The binder covers a strand-built face of an Imm10 family immunity protein from Actinomycetes. Nonpolar side chains run across this face, while acidic residues line its edge and the neighboring loops and helices.

Target sequence: MSEAAYGDGQDPRQDRRLEDDAMDTPHAYAPSTLRDVGEDDDGVYVIAVGETGDPESWQLALMECDEEAAEDPQEIALGCDTYCLVVDPGQATHYGGVLECEVAGTRLRLSLTSEAAAALALPADVSFGLSLTADQVALLKRGLARVLSSGRTNARPVLLQI

Starting binder, a helical minibinder of 77 residues: SYKDYLLYLRHRAWLNQPELARPMVRSIYRKKGEDFRELLKEAVEKYTDDEEERKRLMEERLKEFEEIVEKEEEKKQ

The two are predicted to dock like this:
């Protein structure tokens, strides 16, 4: 209910970019650091990373391709026969679009197609610092490897270095 | 818990972009079975306070979902 409070001045919100008219992804946002990671493997596998441990904070969820999508002509026509990316808040959704993914030291780097970056309101090249325990980094690596190796071959990253 | 959050996220994505959500709806149904309808009602109530919009969303999403449920139930036969 605090939308009016944002009207008092410029308040950049992740899913509201009314002032951004620049070319590329002018209203793109990504946090500099990720502090939590979680997974759910009940139905279709999902791994997610978050700015904080608070579900109200910024999150990126990566969902493994559901094998049923590759058998359904409607879902194939919509491109759902690969992994899925969801950014919260706003729940922007895009299937595929990761060109490069690297976990190196305490950083996660993603390179995205222009279509994915636009759809998700992310920079096409984004890098996150990881403020995670060793166990959380291991979980993230396993989840990324699993999700990003699923679905249509042509949607999988050209570089997956984990 | 992060599992509860991820279930919530799938419901929210479904409400925002239903044309892209069929895999998410399958995931919800596989996880919750018949309870998905109560969960949908809860998600719609959190999504909007407008009673008319709630009724519209419930009707639309249940119609979209019926096709998926029927397909999943056929697999059980």
């Amino acid at each position: 209910m605090s939308e009016a409070a944002y009207g008092d001045g410029q308040d950049p919100r992740q899913d509201r970019r009314l002032e951004d008219d620049a070319m590329d992804t002018p209203h793109a946002y990504a946090p500099s650091t990720l502090r939590d990671v979680g997974e759910d493997d009940d139905g279709v596998y999902v791994i997610a990373v978050g700015e904080t441990g608070d579900p109200e904070s910024w999150q990126l969820a990566l969902m493994e391709c559901d094998e049923e999508a590759a058998e359904d002509p409607q879902e194939i026509a919509l491109g759902c026969d690969t992994y899925c990316l969801v950014v919260d808040p706003g729940q922007a959704t895009h299937y595929g679009g990761v060109l490069e993914c690297e976990v190196a030291g305490t950083r996660l780097r993603l390179s995205l197609t222009s279509e994915a970056a636009a759809a998700l309101a992310l920079p096409a090249d984004v890098s996150f610092g990881l403020s995670l325990t060793a166990d959380q980094v291991a979980l993230l690596k396993r989840g990324l490897a699993r999700v990003l190796s699923s679905g249509r071959t042509n949607a999988r990253p050209v570089l997956l270095q984990i | 818990s992060y599992k509860d959050y991820l279930l919530y996220l799938r419901h929210r994505a479904w409400l925002n972009q239903p044309e892209l959500a069929r895999p998410m709806v399958r995931s919800i149904y596989r996880k919750k079975g018949e309870d998905f309808r109560e969960l949908l009602k809860e998600a719609v109530e959190k999504y909007t306070d407008d009673e008319e919009e709630r009724k519209r969303l419930m009707e639309e999403r249940l119609k979209e979902f019926e096709e998926i449920v029927e397909k999943e139930e056929e697999k059980k036969q």

Every structure here, and every gain, loss or tie, is a computed estimate rather than a measurement. Each round makes substitutions in the baseline, the best binder so far.

Would the Y2A/Q17L/M24F variant be a stronger or a weaker candidate for binding the target?

Prediction: Much weaker, it seems, and the model cannot place it reliably. In the starting binder, Tyr2 of helix 1 lies against target Val37, Gly38 and Ala48 and hydrogen-bonds to Gln59. Alanine removes that ring, plausibly costing an anchor. However, binder Met24, which rests on target Met63, and the loop residue Gln17 change too, so the blame cannot be assigned.

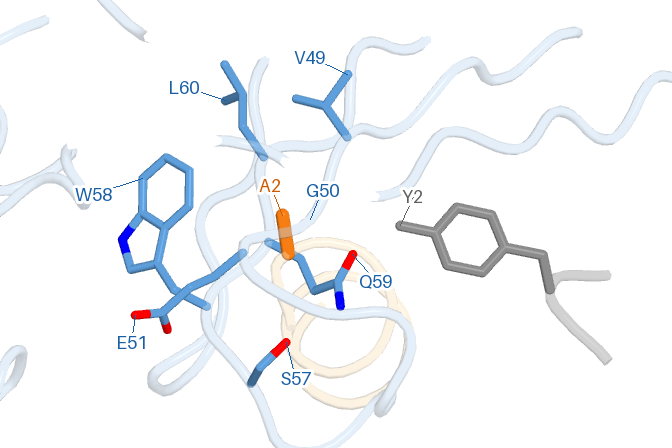
Y2A laid onto the earlier design's pose near target Val49, Gly50 and Gln59, with the old side chain gray, the new one orange and target residues blue. Here and below, any dashes link polar atoms that lie close in one sampled model; the text follows the consensus of the predictions, so the two can differ.

How's binding affected by Y2W/W14F/E34D?

Prediction: Positively. Binder Trp2 covers the same patch as the tyrosine and adds hydrogen bonds to target Asp36 and the Val37 backbone. A broad ring probably suits the shallow surface left by small glycine and alanine residues. Binder Phe14 also reaches target Cys84, Thr93 and Tyr95, where the tryptophan had no steady contact, while Asp34 has no lasting partner. Either ring could explain the gain, and all three substitutions enter the baseline.

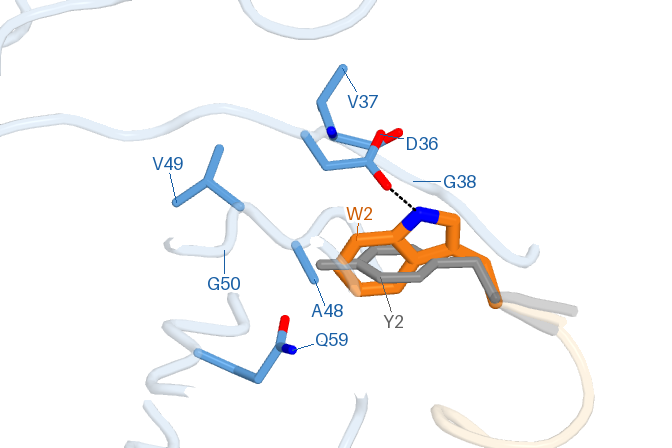
Y2W beside target Asp36, Val37, Gly38, Ala48 and Gln59.

How would binding to the target shift if the binder took on W2D/R26F/Y47N?

Prediction: It would likely weaken sharply, with no dependable bound arrangement. Aspartate replaces the binder's Trp2 ring with a negative charge near target Asp36. Phe26 cannot form the arginine's salt bridges to target Asp66, Glu68 and Glu75, and the binder ring that met target Gln91 is gone from position 47. Both variants lacking a ring at position 2 fare badly, which suggests its importance without isolating it.

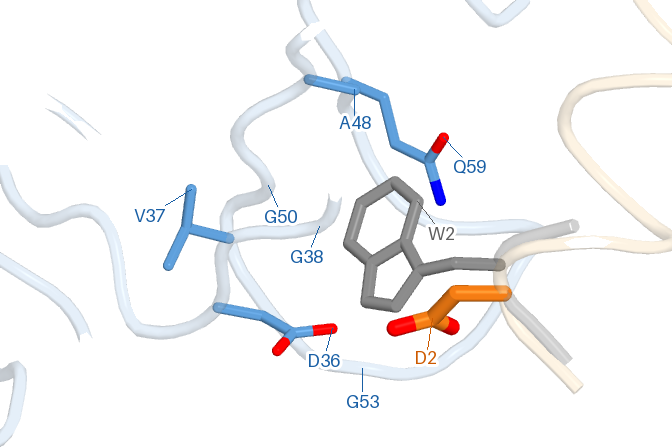
W2D beside target Asp36, Val37, Gly38 and Ala48.

How does L9D/Y47F look for binding?

Prediction: Poor; binding deteriorates. Binder Leu9, midway along helix 1, sits against target Val86 and Asp88. Aspartate gives up that packing and puts one negative charge beside another, a likely penalty. Binder Phe47 also loses the tyrosine's contact with target Gln91.

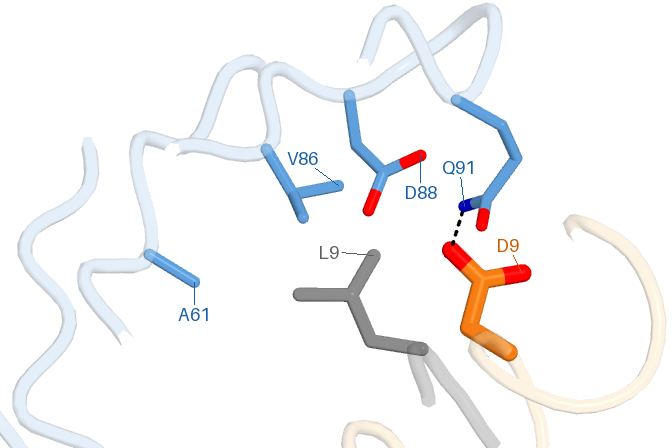
L9D among target Ala61, Val86, Asp88 and Gln91.

If R26K/R30K were made, would binding to the target suffer?

Prediction: Yes, binding would suffer. These arginines of binder helix 2 both pair with target Asp66 and Glu68, and Arg26 also reaches Glu75. Afterwards, Lys26 pairs only with target Asp72 and Lys30 only with Glu68. Lysine keeps the charge but lacks arginine's broad, multi-donor tip. Binder Trp2 also loses its hydrogen bond to the target backbone, so the cause need not be local.

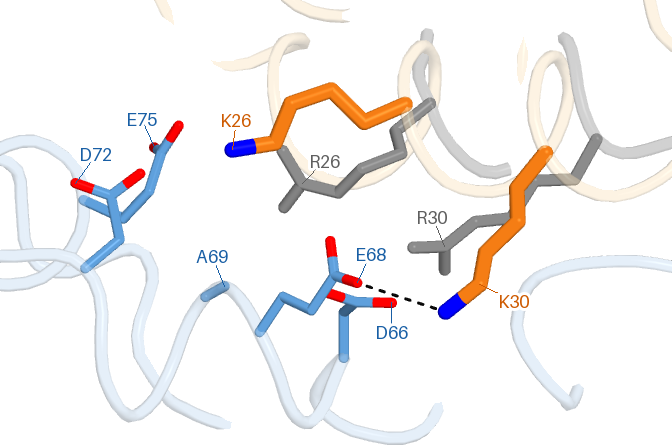
R26K/R30K facing target Asp66, Glu68, Asp72 and Glu75.

Would R10Q/P23I make a stronger or a weaker candidate?

Prediction: Weaker, it seems. Binder Arg10 forms a salt bridge with target Asp40, hydrogen-bonds to the Val44 backbone and touches Met63; the shorter, neutral glutamine keeps none of this. In helix 2, Pro23 rests on target Asp66 and Cys80, whereas isoleucine meets Val44 and Tyr95. The binder shifts on the target, and either the lost charge or the added bulk could be responsible.

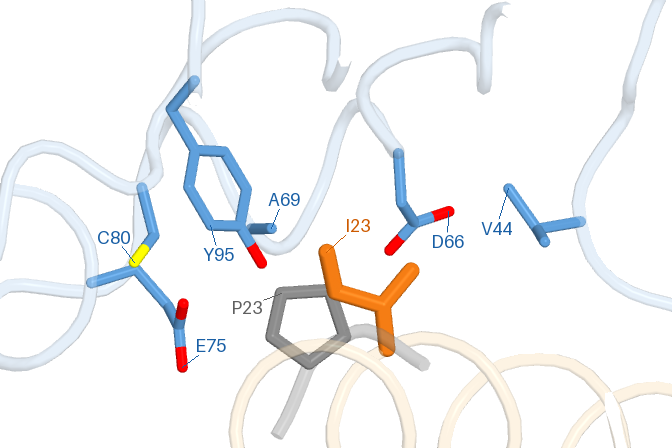
P23I near target Val44, Asp66, Cys80 and Tyr95.

How's binding affected by L7I/S27A?

Prediction: Positively, and both substitutions join the baseline. Binder Ile7 only grazes target Asp40. Ala27 gives up the serine's hydrogen bond to the target Val44 backbone and just brushes Gly43, Val44 and Asp66. These contacts do not explain the gain, though alanine generally favors a helix more than serine does.

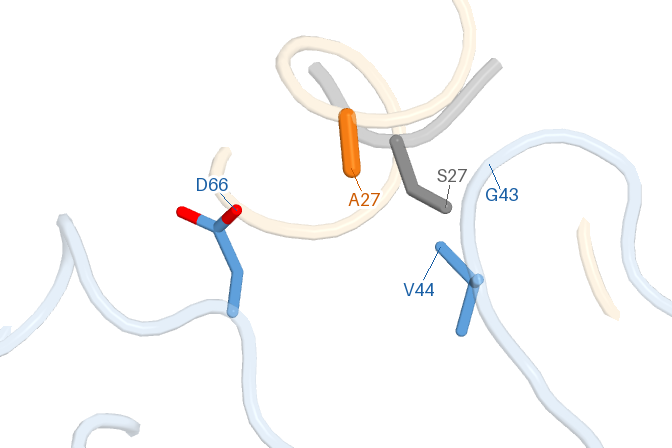
S27A near target Gly43, Val44 and Asp66, with the old binder laid onto the new pose.

How would binding shift if the binder took on L9Y/R12K/R26Q?

Prediction: It would likely weaken a great deal. Binder Tyr9 keeps the leucine's contacts with target Met63 and Val86 and adds Asp88 and Gln91, while Lys12 preserves the salt bridge to target Asp88. Gln26 loses the arginine's bridges to target Asp66, Glu68 and Glu75. Losing that charge may be costly, or tyrosine may be too bulky; extra contacts alone do not ensure a better fit.

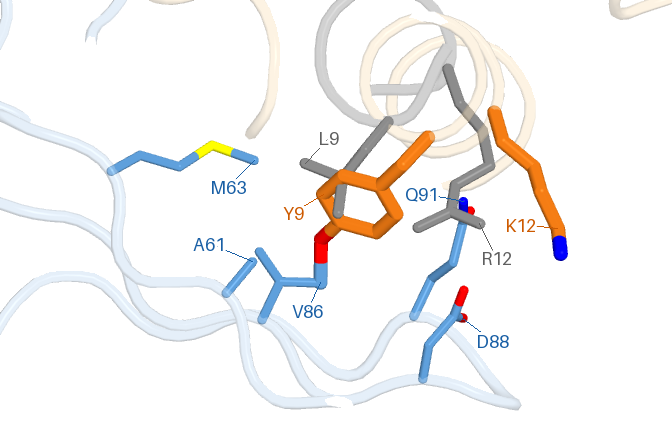
L9Y/R12K beside target Met63, Val86, Asp88 and Gln91.

How does L15N/N16A/V44I look for binding?

Prediction: Very poor; binding deteriorates markedly. Ala16, late in binder helix 1, drops the asparagine's hydrogen bond to target Gln91. Binder positions 15 and 44 have no steady target contact before or after, so the contacts hardly account for so large a fall. A disturbance of the binder's own fold is possible.

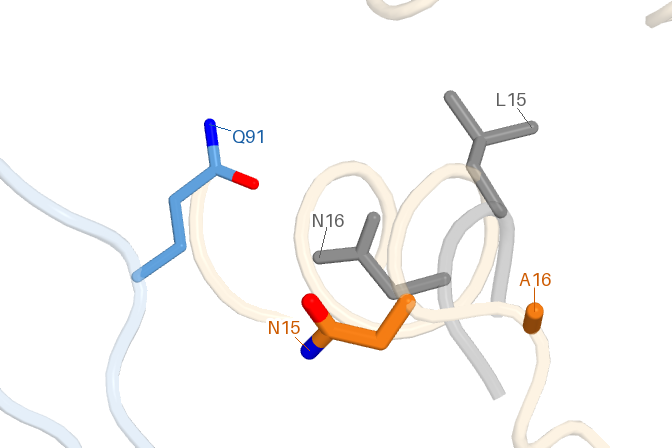
N16A/L15N near target Gln91, with the old binder laid onto the new pose.

If H11I/N16A were made, would binding suffer?

Prediction: No, binding would actually improve, and this pair is carried forward. The hydrogen bond to target Gln91 disappears again, so it looks dispensable, pointing to L15N or V44I for the previous loss. Neither new residue holds a steady target contact. Elsewhere, binder Leu20 gains packing against target Thr93 and Tyr95, and Leu9 against Asp88, so the benefit may be indirect.

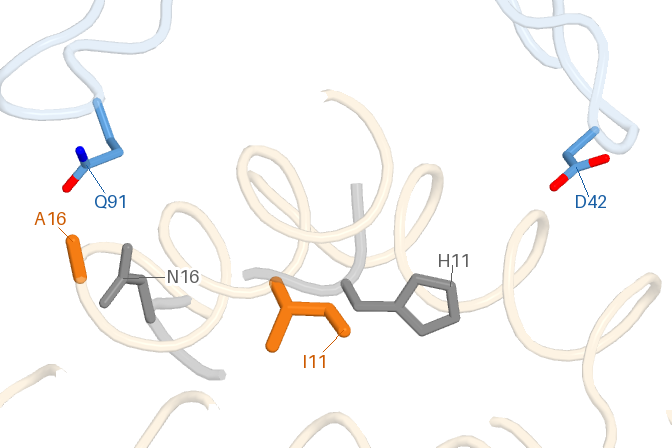
N16A/H11I with target Asp42 and Gln91.

Would the R30Y/E72M variant be a stronger or a weaker candidate?

Prediction: Neither; it seems equivalent, so the baseline stays. Binder Tyr30 loses the arginine's salt bridges to target Asp66 and Glu68. Meanwhile, Met72 in binder helix 4 removes a negative charge that sat close to target Glu68. The two effects may cancel, or neither may matter much.

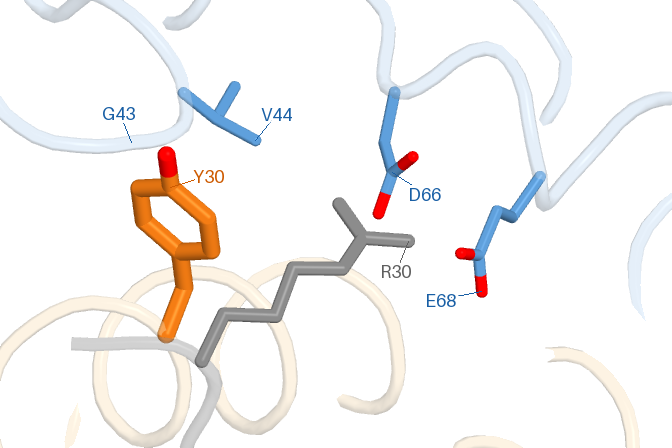
R30Y near target Gly43, Val44, Asp66 and Glu68.

How's binding affected by L6N/Q17M/K46H?

Prediction: Negatively. Binder Leu6 lies against target Glu39, Asp40 and Val46. Asparagine retains the latter two and hydrogen-bonds to target Asp40 and the Val44 backbone, but binder Trp2 loses its hydrogen bonds to target Asp36 and Val37. Binder positions 17 and 46 lose only faint contacts. New polar bonds may be poor compensation for leucine's nonpolar fit.

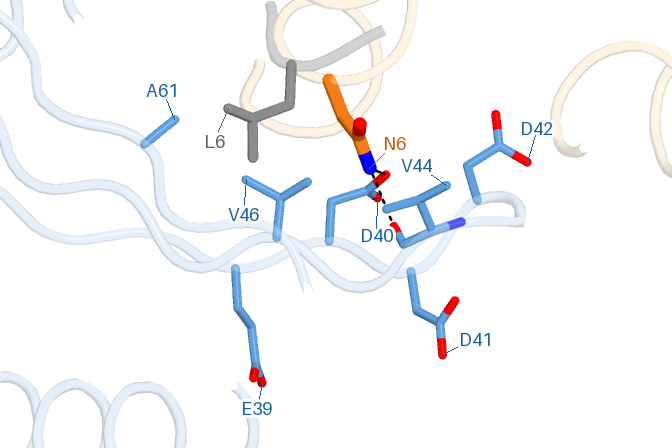
L6N among target Glu39, Asp40, Val44 and Val46.

How would binding shift if the binder took on L9V/R12M/K31Q?

Prediction: It would probably not shift. Binder Val9 still touches target Asp88 but no longer reaches Val86. Met12 stays against target Gln91 without the arginine's bridge to Asp88. Gln31 trades a salt bridge with target Asp42 for hydrogen bonds to Asp40 and the Asp42 backbone. A smaller nonpolar residue at binder position 9 thus appears tolerable, and neither salt bridge seems essential.

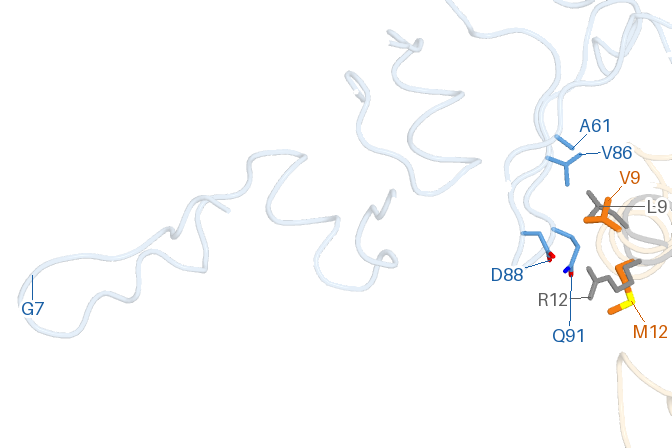
L9V/R12M beside target Val86, Asp88 and Gln91.

How does R26K/E72Y look for binding?

Prediction: Unremarkable, with binding unchanged. Binder Lys26 keeps the bridge to target Glu75 and loses the one to Asp66. Tyr72 replaces a like-charge encounter with packing against target Glu68, but binder Lys75 loses its bridge to that same glutamate. Gains and losses may balance.

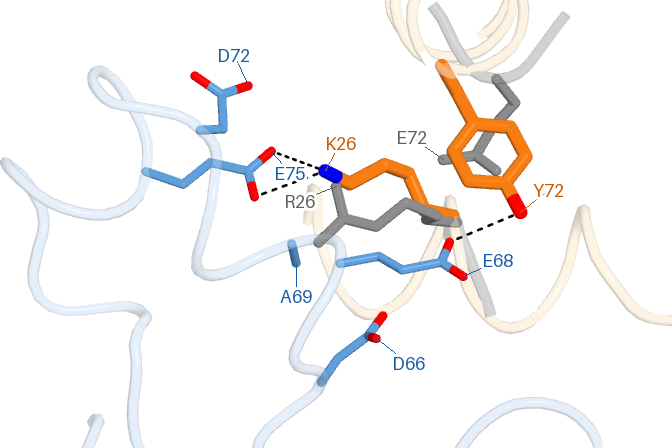
R26K/E72Y facing target Asp66, Glu68 and Glu75.

If R12L/R26K were made, would binding suffer?

Prediction: No, it would hold steady. Binder Leu12 keeps contact with target Gln91 while losing the Asp88 bridge, much as methionine did. Lys26 pairs with target Asp72 and Glu75 in place of Asp66 and Glu75. With two ties involving lysine here, a positive charge seems to matter more than its exact partner.

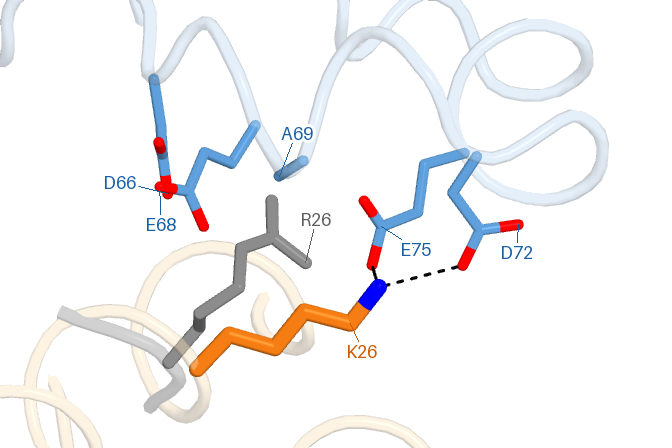
R26K among target Asp66, Asp72 and Glu75.

Would Y5N/L6F/L20E make a stronger or a weaker candidate?

Prediction: Weaker, it seems. Binder Asn5 still meets target Pro55 and Gln59 but loses the tyrosine's hydrogen bond to Asp88. Phe6 spreads onto target Gly38 and Ala48, which Trp2 also uses, and may crowd it. Glu20 keeps a backbone hydrogen bond to target Tyr95 but loses the leucine's packing against Thr93 and Tyr95. Any of the three could contribute.

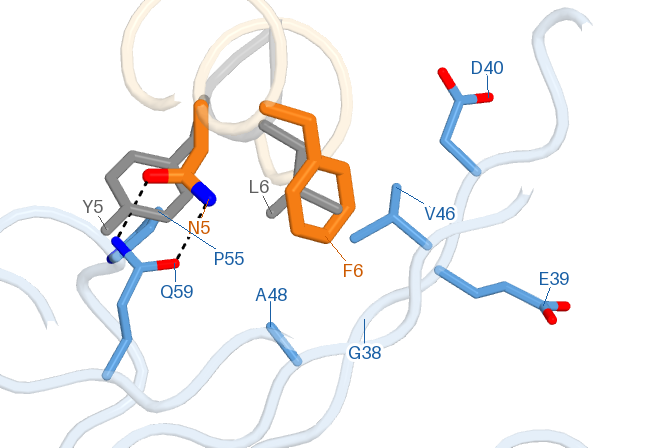
L6F/Y5N near target Gly38, Val46, Ala48, Pro55 and Gln59.

How's binding affected by D4S/R22A?

Prediction: It isn't, really. Binder position 4 has no steady target contact in either form. Ala22 gives up the arginine's bridges to target Asp72 and Glu75, while binder Lys32 gains one to target Asp42. Exposed salt bridges compete with water, which may be why these seem expendable.

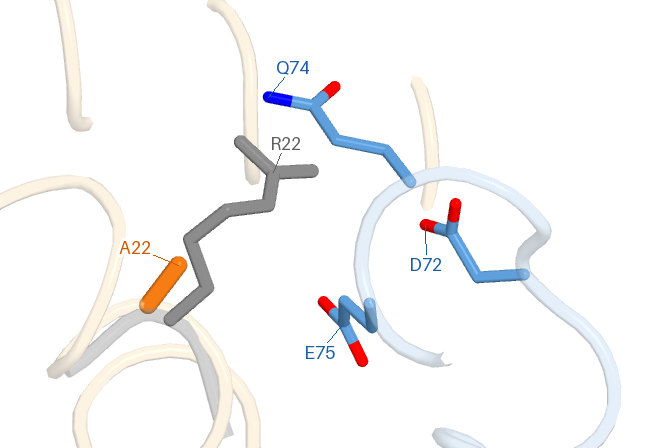
R22A near target Asp72, Gln74 and Glu75.

How would binding shift if the binder took on Q17N/K31G?

Prediction: It would probably not shift. Binder Asn17 loses only glancing contacts around target Gln91. Gly31 gives up the lysine's bridge to target Asp42, but neighboring binder Lys32 takes over that pairing, perhaps covering the loss.

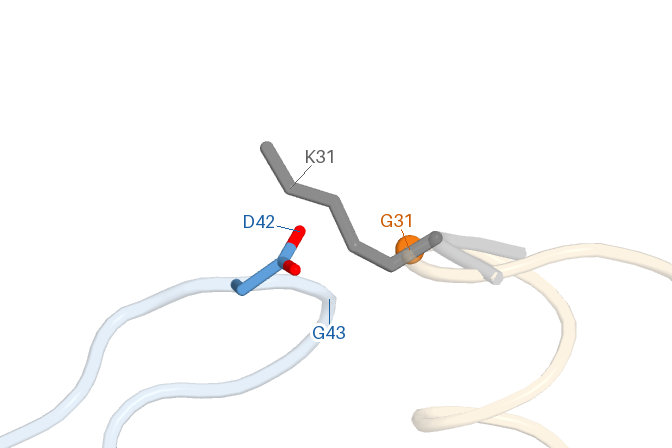
K31G beside target Asp42 and Gly43.

The best design overall carries Y2W/L7I/H11I/W14F/N16A/S27A/E34D. It is predicted to bind far better than the start, and its interface is modelled with confidence.

Final binder: SWKDYLIYLRIRAFLAQPELARPMVRAIYRKKGDDFRELLKEAVEKYTDDEEERKRLMEERLKEFEEIVEKEEEKKQ

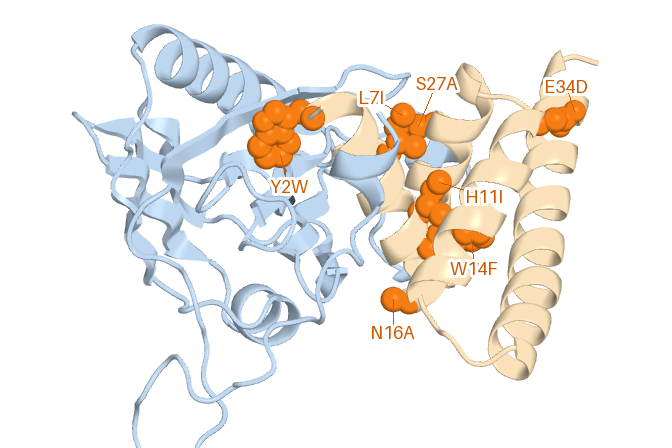
The final complex, with the target pale blue, the binder pale orange and side chains that differ from the start as orange spheres.

What does this target want from a binder?

Since substitutions came in groups, each preference is an inference. The predictions favor a large aromatic residue at binder position 2, with tryptophan covering target Val37, Gly38 and Ala48. They favor leucine at 6 over target Val46, a modest nonpolar side chain at 9 by target Val86 and Asp88, and Arg10 paired with target Asp40. The best design also keeps Tyr5 against target Pro55, Leu20 against Tyr95 and Met24 against Met63, with compact residues at binder positions 23 and 27.

Along the target's acidic rim, the predictions favor arginine or lysine at binder position 26, while the charges at 12, 22, 30 and 31 each look replaceable. They disfavor losing the ring at 2, placing aspartate or tyrosine at 9, making 6 or 20 polar, and swapping both Arg26 and Arg30 for lysine together.